# Fitting a helical minibinder to a DUF7832 protein

A histidine, set on a helix among alanines, a valine and a leucine, was the landmark of this binding site on a DUF7832 domain-containing protein from Akanthomyces. A neighbouring helix and an acidic loop extended the surface. Every structure and outcome described here was computed, so changes in binding are predictions rather than measurements.

Target sequence: MIAIDKASWHSGAADFPADLDPQAGGTHIGFLLTWLINSNLMSDTFDSAAIADVEARRKTGREILFDVCDYTLKNEDLSEVGKKFVEDYYNADDRDKSGNNWYLDNYERTLADDLPSMYHVEDSWENYDLIEPVIDAAYDHWRLSD

Starting binder, 86 residues: SKEEEKKEVLKEKKEALLKKLEKLREEIKESGFSPDDLGFDVDDLIKELKSDDVNSFDSIFDLLIQYIIAYPKFKKKLKKREKEQQ

Predicted structure:
């Protein structure tokens, strides 16, 4: 079991904005989870009811992250392809990546450019629809670069 | 061959992105917003895409991301102006 990211790593950090609900630490993780679900990149063992809820937009990926994943996105939640993509694209300490954009940089540029922090992004389907084509483009680029 | 397939995919992605940028340019022209109003210049993006320096998946991807980010910024400013006129 290898954690990719945890909402509590963000909400528990000293620089987390004091005015935000701790759930705000998981919004960026939830949007990636939504994209992975919609792209069929989840493990065969991942909760099928949760997949259906996100696909139908009955619940956001952040809600599933908290309700089903114990606020943690883990390698074992993903298919083999999903694991490899996220490993290359998602890196909390990724200043050494060259030739590729990484998720958190794209997230901030897309959704948080005019906000006090990335944690001020609302967990909404409108915001997901803005970040979705960015993740799509990164995935397409990743597949073509091998 | 694999090299010919990669070259054709590059051409297709470049052409597709050019169409998106040209459509965005038309919409910006109709809006009357200047590059200073928007914080980006779509004519610069088109010029870069057409240059010989943009001939790899990495270089096309960088421009595609710039387009994807620019389009909502334009729509947000247009929507804000409409609200201020109400």
């Amino acid at each position: 079991m290898i954690a990719i990211d945890k909402a509590s790593w963000h909400s528990g950090a000293a620089d987390f904005p004091a005015d935000l609900d701790p759930q705000a630490g998981g919004t960026h993780i939830g949007f990636l989870l939504t994209w992975l679900i919609n792209s069929n990149l989840m493990s065969d063992t991942f909760d099928s009811a949760a997949i259906a809820d996100v696909e139908a937009r009955r619940k956001t990926g952040r809600e599933i992250l908290f309700d089903v994943c114990d606020y943690t996105l883990k390698n074992e939640d993903l298919s083999e392809v999903g694991k490899k993509f996220v490993e290359d694209y998602y890196n909390a300490d990724d200043r050494d990546k060259s030739g590729n954009n990484w998720y958190l940089d794209n997230y901030e540029r897309t959704l948080a450019d005019d906000l006090p922090s990335m944690y001020h992004v609302e967990d909404s389907w409108e915001n997901y629809d803005l970040i979705e084509p960015v993740i799509d483009a990164a995935y397409d680029h990743w597949r073509l670069s091998d | 061959s694999k090299e010919e397939e990669k070259k054709e995919v590059l051409k297709e992605k470049k052409e597709a992105l050019l169409k998106k940028l040209e459509k965005l340019r038309e919409e910006i022209k109709e809006s009357g917003f200047s590059p200073d109003d928007l914080g980006f210049d779509v004519d610069d993006l088109i010029k870069e895409l057409k240059s010989d320096d943009v001939n790899s998946f990495d270089s096309i991807f960088d421009l595609l991301i710039q387009y994807i980010i620019a389009y909502p910024k334009f729509k947000k400013k247009l929507k804000k102006r409409e609200k201020e006129q109400q």

The binder lay against the site mainly through its third helix. At one end, binder Asp58 hydrogen-bonded to the histidine, target His141, while binder Phe57 and Phe61 covered the surface nearby. Binder Leu64, Ile65, Ile68, Ile69 and Pro72 continued a nonpolar stripe, beyond which Lys73 and Lys76 paired with target Asp113 and Asp114. From the binder's first helix, Lys13 reached target Asp140.

Each variant was made from the working design, the best binder up to that point. All substitutions were in the binder, and all residues numbered 99 or higher belong to the target.

## Along the binding helix

Variant 1 carried p.Asp62Pro/p.Ile68Leu/p.Lys73Gln/p.Gln85Asn, and its predicted affinity improved greatly. Leu68 occupied the same patch as the isoleucine, on target Pro133 and Val134. Gln73 exchanged the lysine's salt bridge for a hydrogen bond to the backbone of target Arg109. Pro62 only grazed the target, and Asn85 made no lasting contact. Binder Phe61 also shifted its contacts from target Ala138 toward Asp140 and Leu144. The gain could not be assigned to one substitution from this comparison, and all four entered the working design.

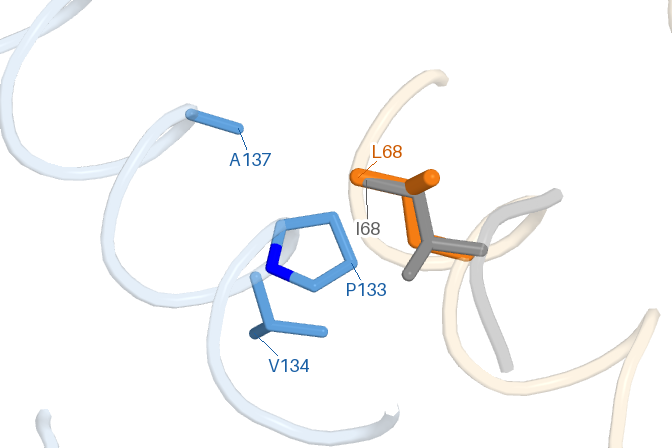
The p.Ile68Leu substitution, with the old side chain in gray, the new one in orange, and target Pro133, Val134 and Ala137 in blue. Only one of the repeated predictions is pictured each time, with dashes for its possible hydrogen bonds; the text follows the consensus of the predictions, so the two can differ.

Against the working design, p.Lys13Arg/p.Leu64Phe/p.Ile65Leu/p.Gln73Met was predicted to make a far poorer binder. It could not be placed reliably on the target, so its contacts were unknown. Binder Leu64 and Ile65 had both rested on target Ala137, where different shapes may have fitted badly, and methionine lacks the hydrogen-bonding amide of Gln73. The variant was set aside.

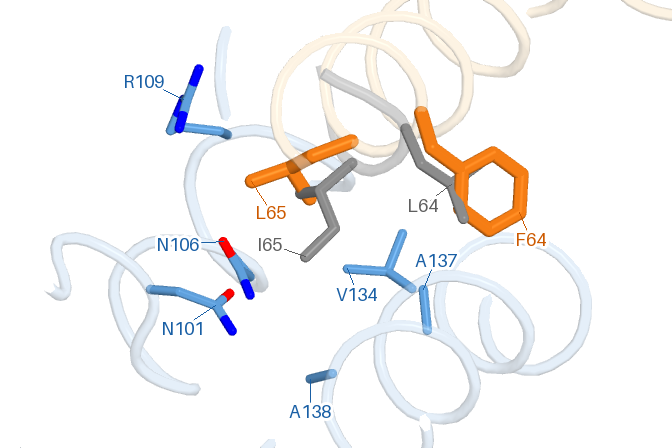
The p.Leu64Phe/p.Ile65Leu substitutions, with target residues including Val134, Ala137 and Ala138.

The p.Lys6Arg/p.Phe57Asn/p.Pro62Leu variant was dropped, its modelled binding being much worse. Binder Phe57 had covered target Leu144, whereas Asn57 merely brushed His141, and neither Arg6 nor Leu62 held a steady contact. Binder Phe61 also left Asp140 and Leu144, and the Lys13 salt bridge disappeared. Uncovering the nonpolar Leu144 was a plausible cost, although the substitutions were not tested separately.

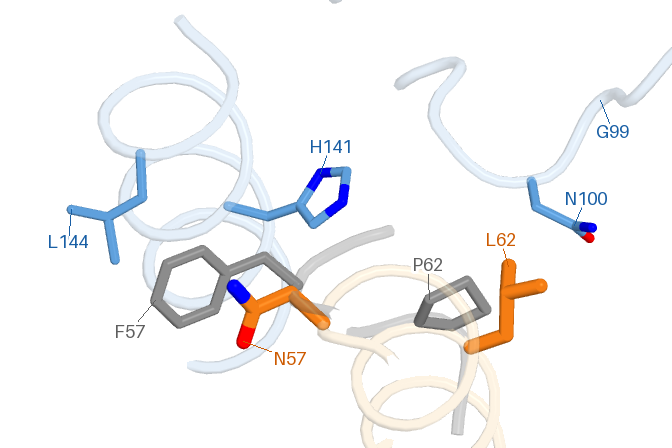
The p.Phe57Asn/p.Pro62Leu substitutions, with target Gly99, Asn100, His141 and Leu144.

The combination p.Phe57Leu/p.Asp58Met/p.Leu68Lys/p.Lys76Arg pushed predicted binding sharply downward and was discarded. No dependable model of the complex emerged. Lys68 would have brought a charge onto the nonpolar target residues Pro133 and Val134, which is generally costly, but the result was no verdict on any individual substitution.

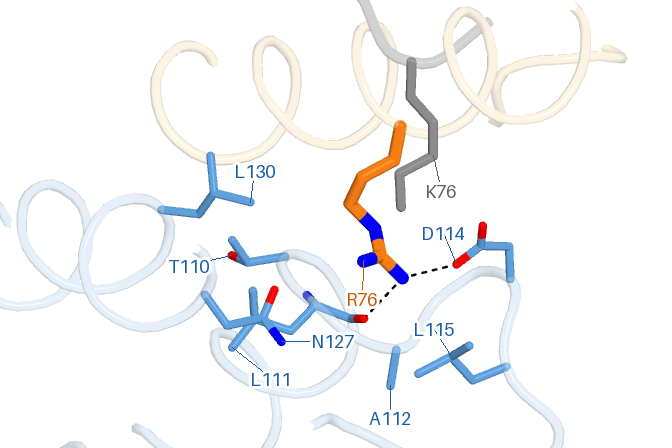
The p.Lys76Arg substitution, with target residues including Thr110, Leu111, Asp114 and Asn127.

## The polar contacts at either end

On its own, p.Asp58Leu weakened computed binding and was not kept. The leucine lay against target Leu144 and Ser145 but could not reproduce the aspartate's hydrogen bond to His141. The binder's Lys13 salt bridge was lost too, and contacts shifted along the helix. Added nonpolar contact apparently did not repay the loss of a carboxylate beside the histidine.

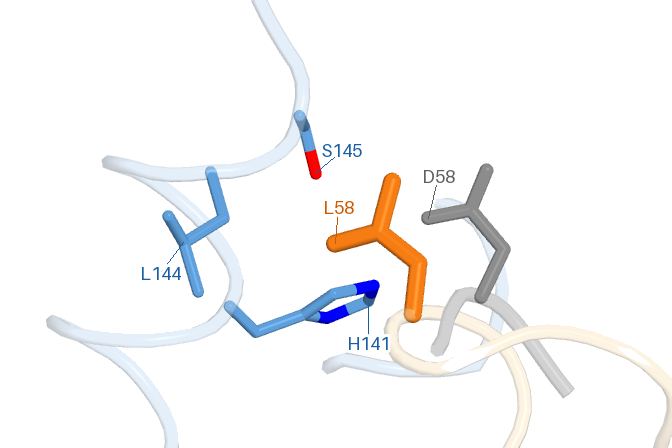
The p.Asp58Leu substitution, with the old binder laid onto the new pose beside target His141, Leu144 and Ser145.

Once p.Lys76Arg was introduced alone, the binder was predicted to bind more tightly. Arginine preserved the salt bridge to target Asp114, added a hydrogen bond to the backbone of Thr110 and leaned against Leu111. Its broad guanidinium group can engage several partners at once, which probably suited this junction of helix and loop. The gain came despite the loss of the binder's Lys13 salt bridge. Arg76 joined the working design, showing that a poor combination, variant 4, had concealed a useful substitution.

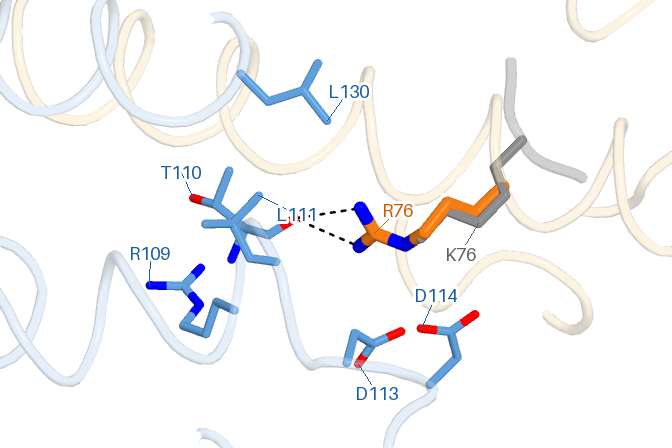
The p.Lys76Arg substitution, with target residues including Thr110, Leu111, Asp114 and Leu130.

## The histidine patch and the acidic loop

Variant 7 carried p.Phe61Met, and its predicted affinity fell steeply. The phenylalanine had spanned target Ala137, Asp140, His141 and Leu144, whereas methionine reached only Ala137 and His141. A flexible chain seemed a poor replacement for a flat ring lying across successive helical turns, and Phe61 stayed.

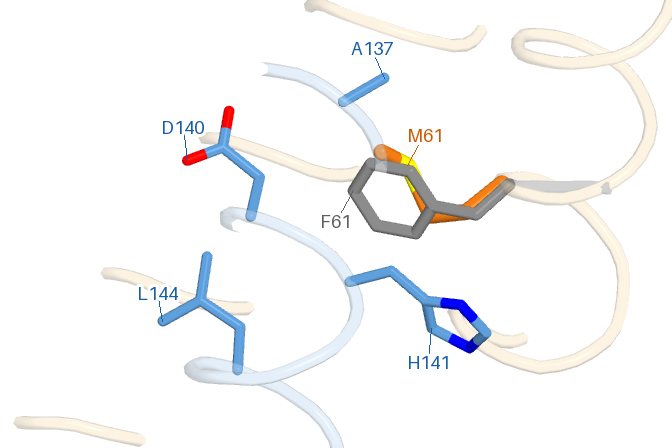
The p.Phe61Met substitution, with target Ala137, Asp140, His141 and Leu144.

Compared with the working design, p.Asp58Asn was predicted to leave a much poorer binder. Asp58 now hydrogen-bonded to target His141 and Ser145, and asparagine kept both partners, so the local contacts did not explain the result, although binder Phe61 lost touch with Ala137. Since leucine had also fared worse, the negative charge itself may have mattered. Asp58 was retained.

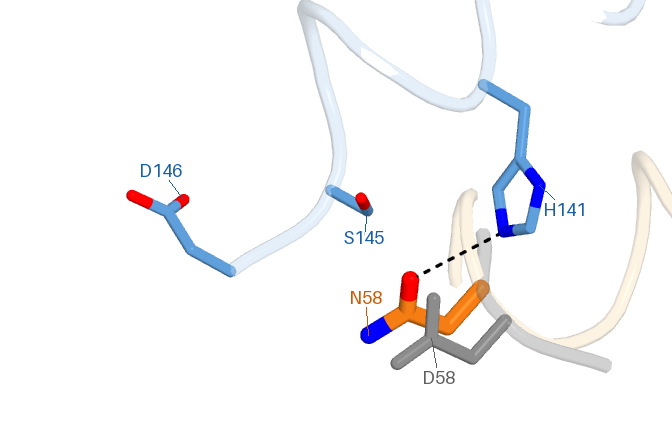
The p.Asp58Asn substitution, with target His141, Ser145 and Asp146.

The p.Gln73Met variant was rejected, with far weaker modelled binding. Glutamine had hydrogen-bonded to the backbone of target Arg109 and rested on Asp113, while methionine only skimmed Asp113. Binder Phe61, Ile69 and Arg76 also lost contact with target Ala137, Asn106 and Leu111, respectively, suggesting that the amide helped to seat the whole helix.

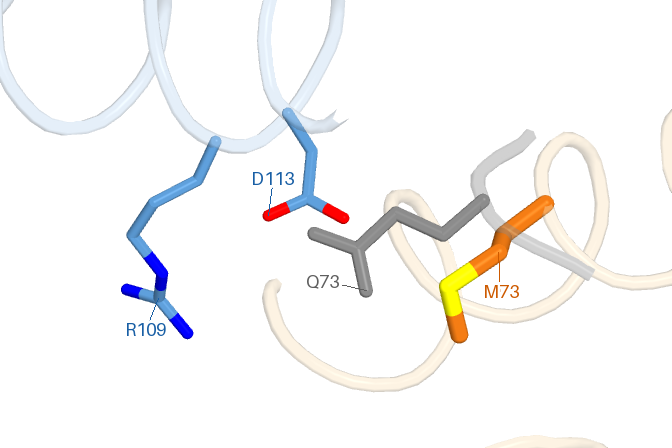
The p.Gln73Met substitution, with target Arg109 and Asp113.

Together, p.Lys6Gln/p.Phe57Ser/p.Gln73Asp drove predicted binding far downward and were not adopted. Gln6 and Ser57 both touched target Leu144, and the serine hydrogen-bonded to His141. However, Asp73 put a negative charge close to target Asp113 in place of the backbone hydrogen bond, and binder Phe61 slipped off Asp140 and Leu144. Repulsion and reduced aromatic cover could both have contributed.

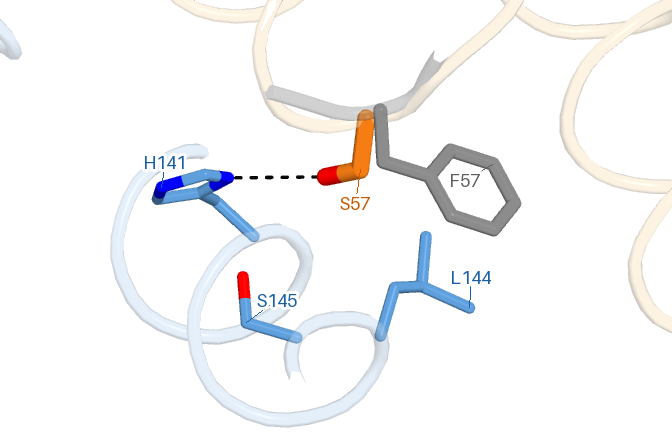
The p.Phe57Ser substitution, with target His141, Leu144 and Ser145.

Placing p.Gln73Tyr in the binder greatly weakened computed binding. Like methionine, tyrosine scarcely met target Asp113 and made no bond to the Arg109 backbone, and binder Ile69 and Arg76 again parted from Asn106 and Leu111. Tyrosine can donate a hydrogen bond, but its rigid ring presumably held the donor in an unsuitable place. Gln73 stayed.

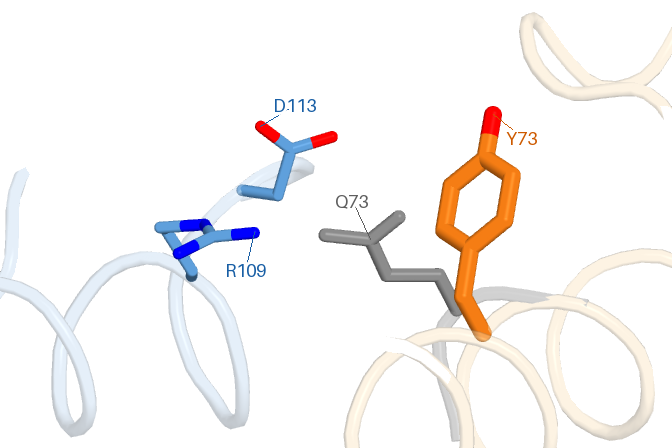
The p.Gln73Tyr substitution, with target Arg109 and Asp113.

Once p.Lys6Glu/p.Asp58Tyr/p.Phe61Ala/p.Leu68Ile was introduced, the binder was expected to bind far more weakly. Its position on the target was too uncertain for contacts to be read. The variant removed both the carboxylate and the ring that had met target His141, so its rejection agreed with the single substitutions at binder positions 58 and 61.

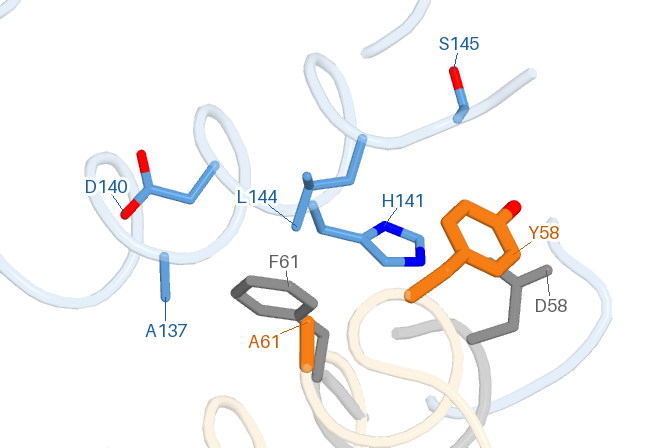
The p.Asp58Tyr/p.Phe61Ala substitutions, with target Ala137, Asp140, His141, Leu144 and Ser145.

Variant 13 carried the reversion p.Gln73Lys, and its predicted affinity worsened greatly. The lysine did not recover its original salt bridge with target Asp113, which it only grazed, and the bond to the Arg109 backbone was gone. Contacts with target Asn106, Leu111 and Leu144 lapsed as well. Glutamine was kept, and this isolated comparison suggested that it had contributed to the gain in variant 1.

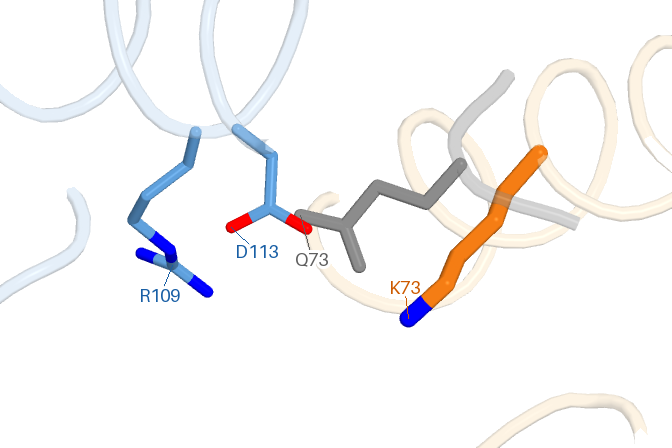
The p.Gln73Lys substitution, with target Arg109 and Asp113.

## The middle of the nonpolar stripe

Relative to the working design, p.Ile69Leu was predicted to give a far poorer binder and was discarded. Isoleucine had lain against target Asn106 and Arg109, whereas leucine met Arg109 and Thr110. Binder Gln73 lost its hold on Arg109 and Asp113, and Arg76 left Leu111. The two isomers differ only in where they branch, so shape probably mattered here, partly through its effect on neighbouring residues.

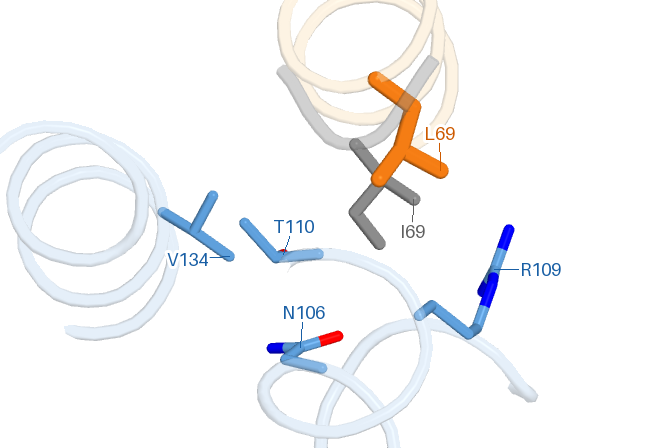
The p.Ile69Leu substitution, with target Asn106, Arg109, Thr110 and Val134.

The p.Leu64Tyr/p.Ile69Pro/p.Gln73Ile variant was dropped for much worse predicted binding. With no trustworthy bound arrangement, only general chemistry offered an explanation. Proline could have distorted the middle of the binding helix, tyrosine could have crowded target Ala137, and isoleucine had no side-chain donor for the Arg109 backbone.

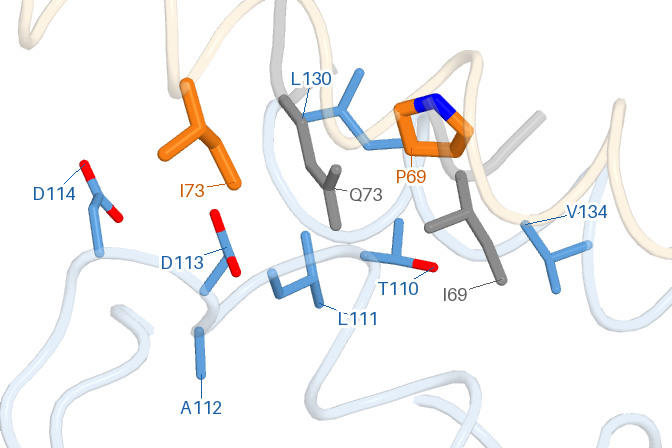
The p.Ile69Pro/p.Gln73Ile substitutions, laid onto the earlier design's pose beside target residues including Thr110, Asp113 and Val134.

The single substitution p.Ile69Met weakened modelled binding, though less severely than leucine had. Methionine kept the contacts with target Asn106 and Arg109 and added Thr110 and Val134, so the contacts alone did not account for the decline. Immobilizing a flexible chain may have cost more than the wider reach returned. Ile69 remained.

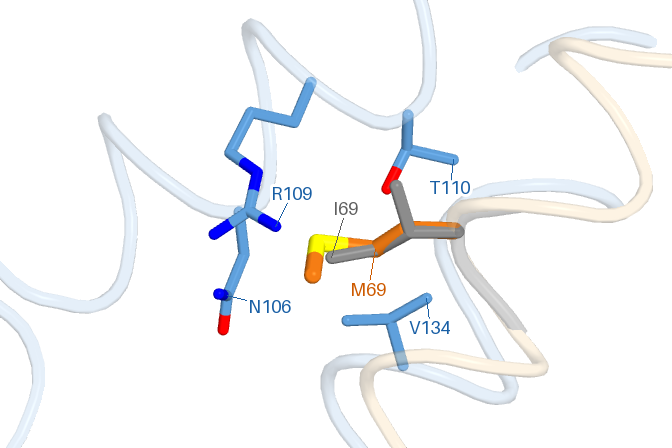
The p.Ile69Met substitution, with target Asn106, Arg109, Thr110 and Val134.

## The rim of the interface

Once p.Phe74Glu was introduced, predicted binding became far weaker, and the variant was set aside. Neither side chain made steady contact with the target. Changes appeared instead on the binder's first helix, where Lys13 approached the like-charged target Arg143 and touched Leu144, and Lys20 paired with target Asp136. Phe74 may have supported the binder's own fold, although the contacts did not establish this.

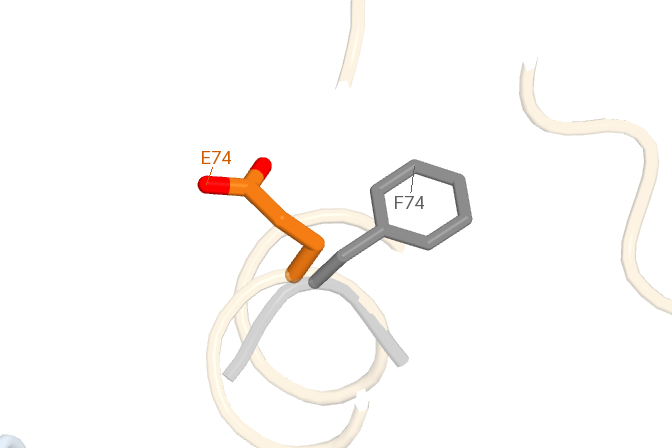
The p.Phe74Glu substitution, with no target residue near enough to be drawn.

Against the working design, p.Ala16Leu/p.Pro72Gly/p.Lys75Ile improved predicted affinity and was carried forward. Pro72 had rested on target Leu130, which glycine only brushed, but Ile75 now covered that leucine where Lys75 had made no lasting contact. Binder Arg76 also reached Leu130, moved its backbone hydrogen bond from Thr110 to Leu111, and bonded to Asn127. Leu16 had no steady target partner, and binder Phe61 lost Ala137. Better packing around Leu130 was a reasonable explanation, but the credit belonged to the three substitutions jointly.

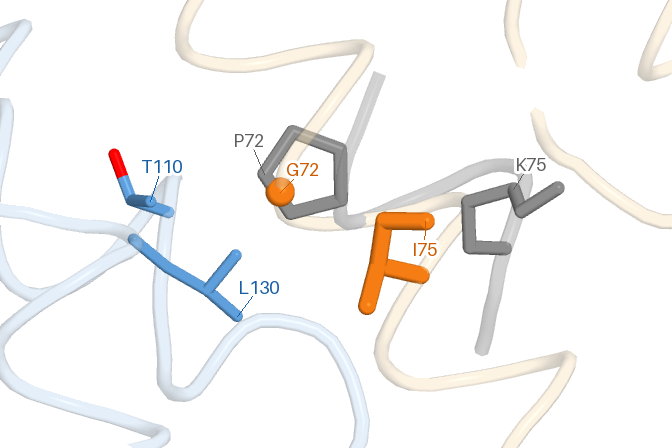
The p.Pro72Gly/p.Lys75Ile substitutions, with target Thr110 and Leu130.

## The interface as a whole

The best design overall was variant 18, which was predicted to bind far better than the starting binder and had a confidently modelled interface. It carried p.Ala16Leu/p.Asp62Pro/p.Ile68Leu/p.Pro72Gly/p.Lys73Gln/p.Lys75Ile/p.Lys76Arg/p.Gln85Asn.

Final binder sequence: SKEEEKKEVLKEKKELLLKKLEKLREEIKESGFSPDDLGFDVDDLIKELKSDDVNSFDSIFPLLIQYLIAYGQFIRKLKKREKENQ

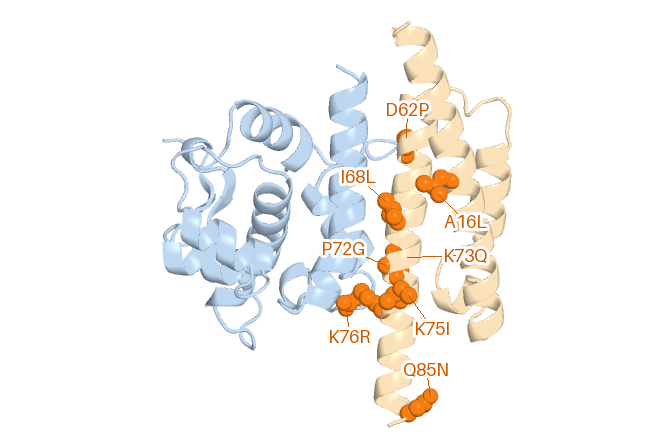
The whole final complex, with the target in pale blue, the binder in pale orange, and side chains that differ from the start as orange spheres.

The predictions favored a nonpolar helical stripe with specific polar contacts at each end. Around target His141, they favored aspartate at binder position 58 and phenylalanine at 61. In the middle, they preferred isoleucine at 69 against target Arg109. Toward the acidic loop, they favored glutamine at 73 to bond to the target backbone, and arginine at 76 to engage both backbone and Asp114. Binder Phe57, Leu64, Ile65, Leu68 and Ile75 completed the cover from target Leu144 to Leu130, although these positions were varied only in combinations.

The predictions argued against neutralizing binder Asp58, removing the ring of Phe61, reshaping Ile69 or placing an acid at position 74. They also disfavored every replacement tried for Gln73, including a lysine whose charge complemented the nearby loop. At this site, the models favored well-placed hydrogen bonds and closely fitting shapes over simply adding nonpolar contact.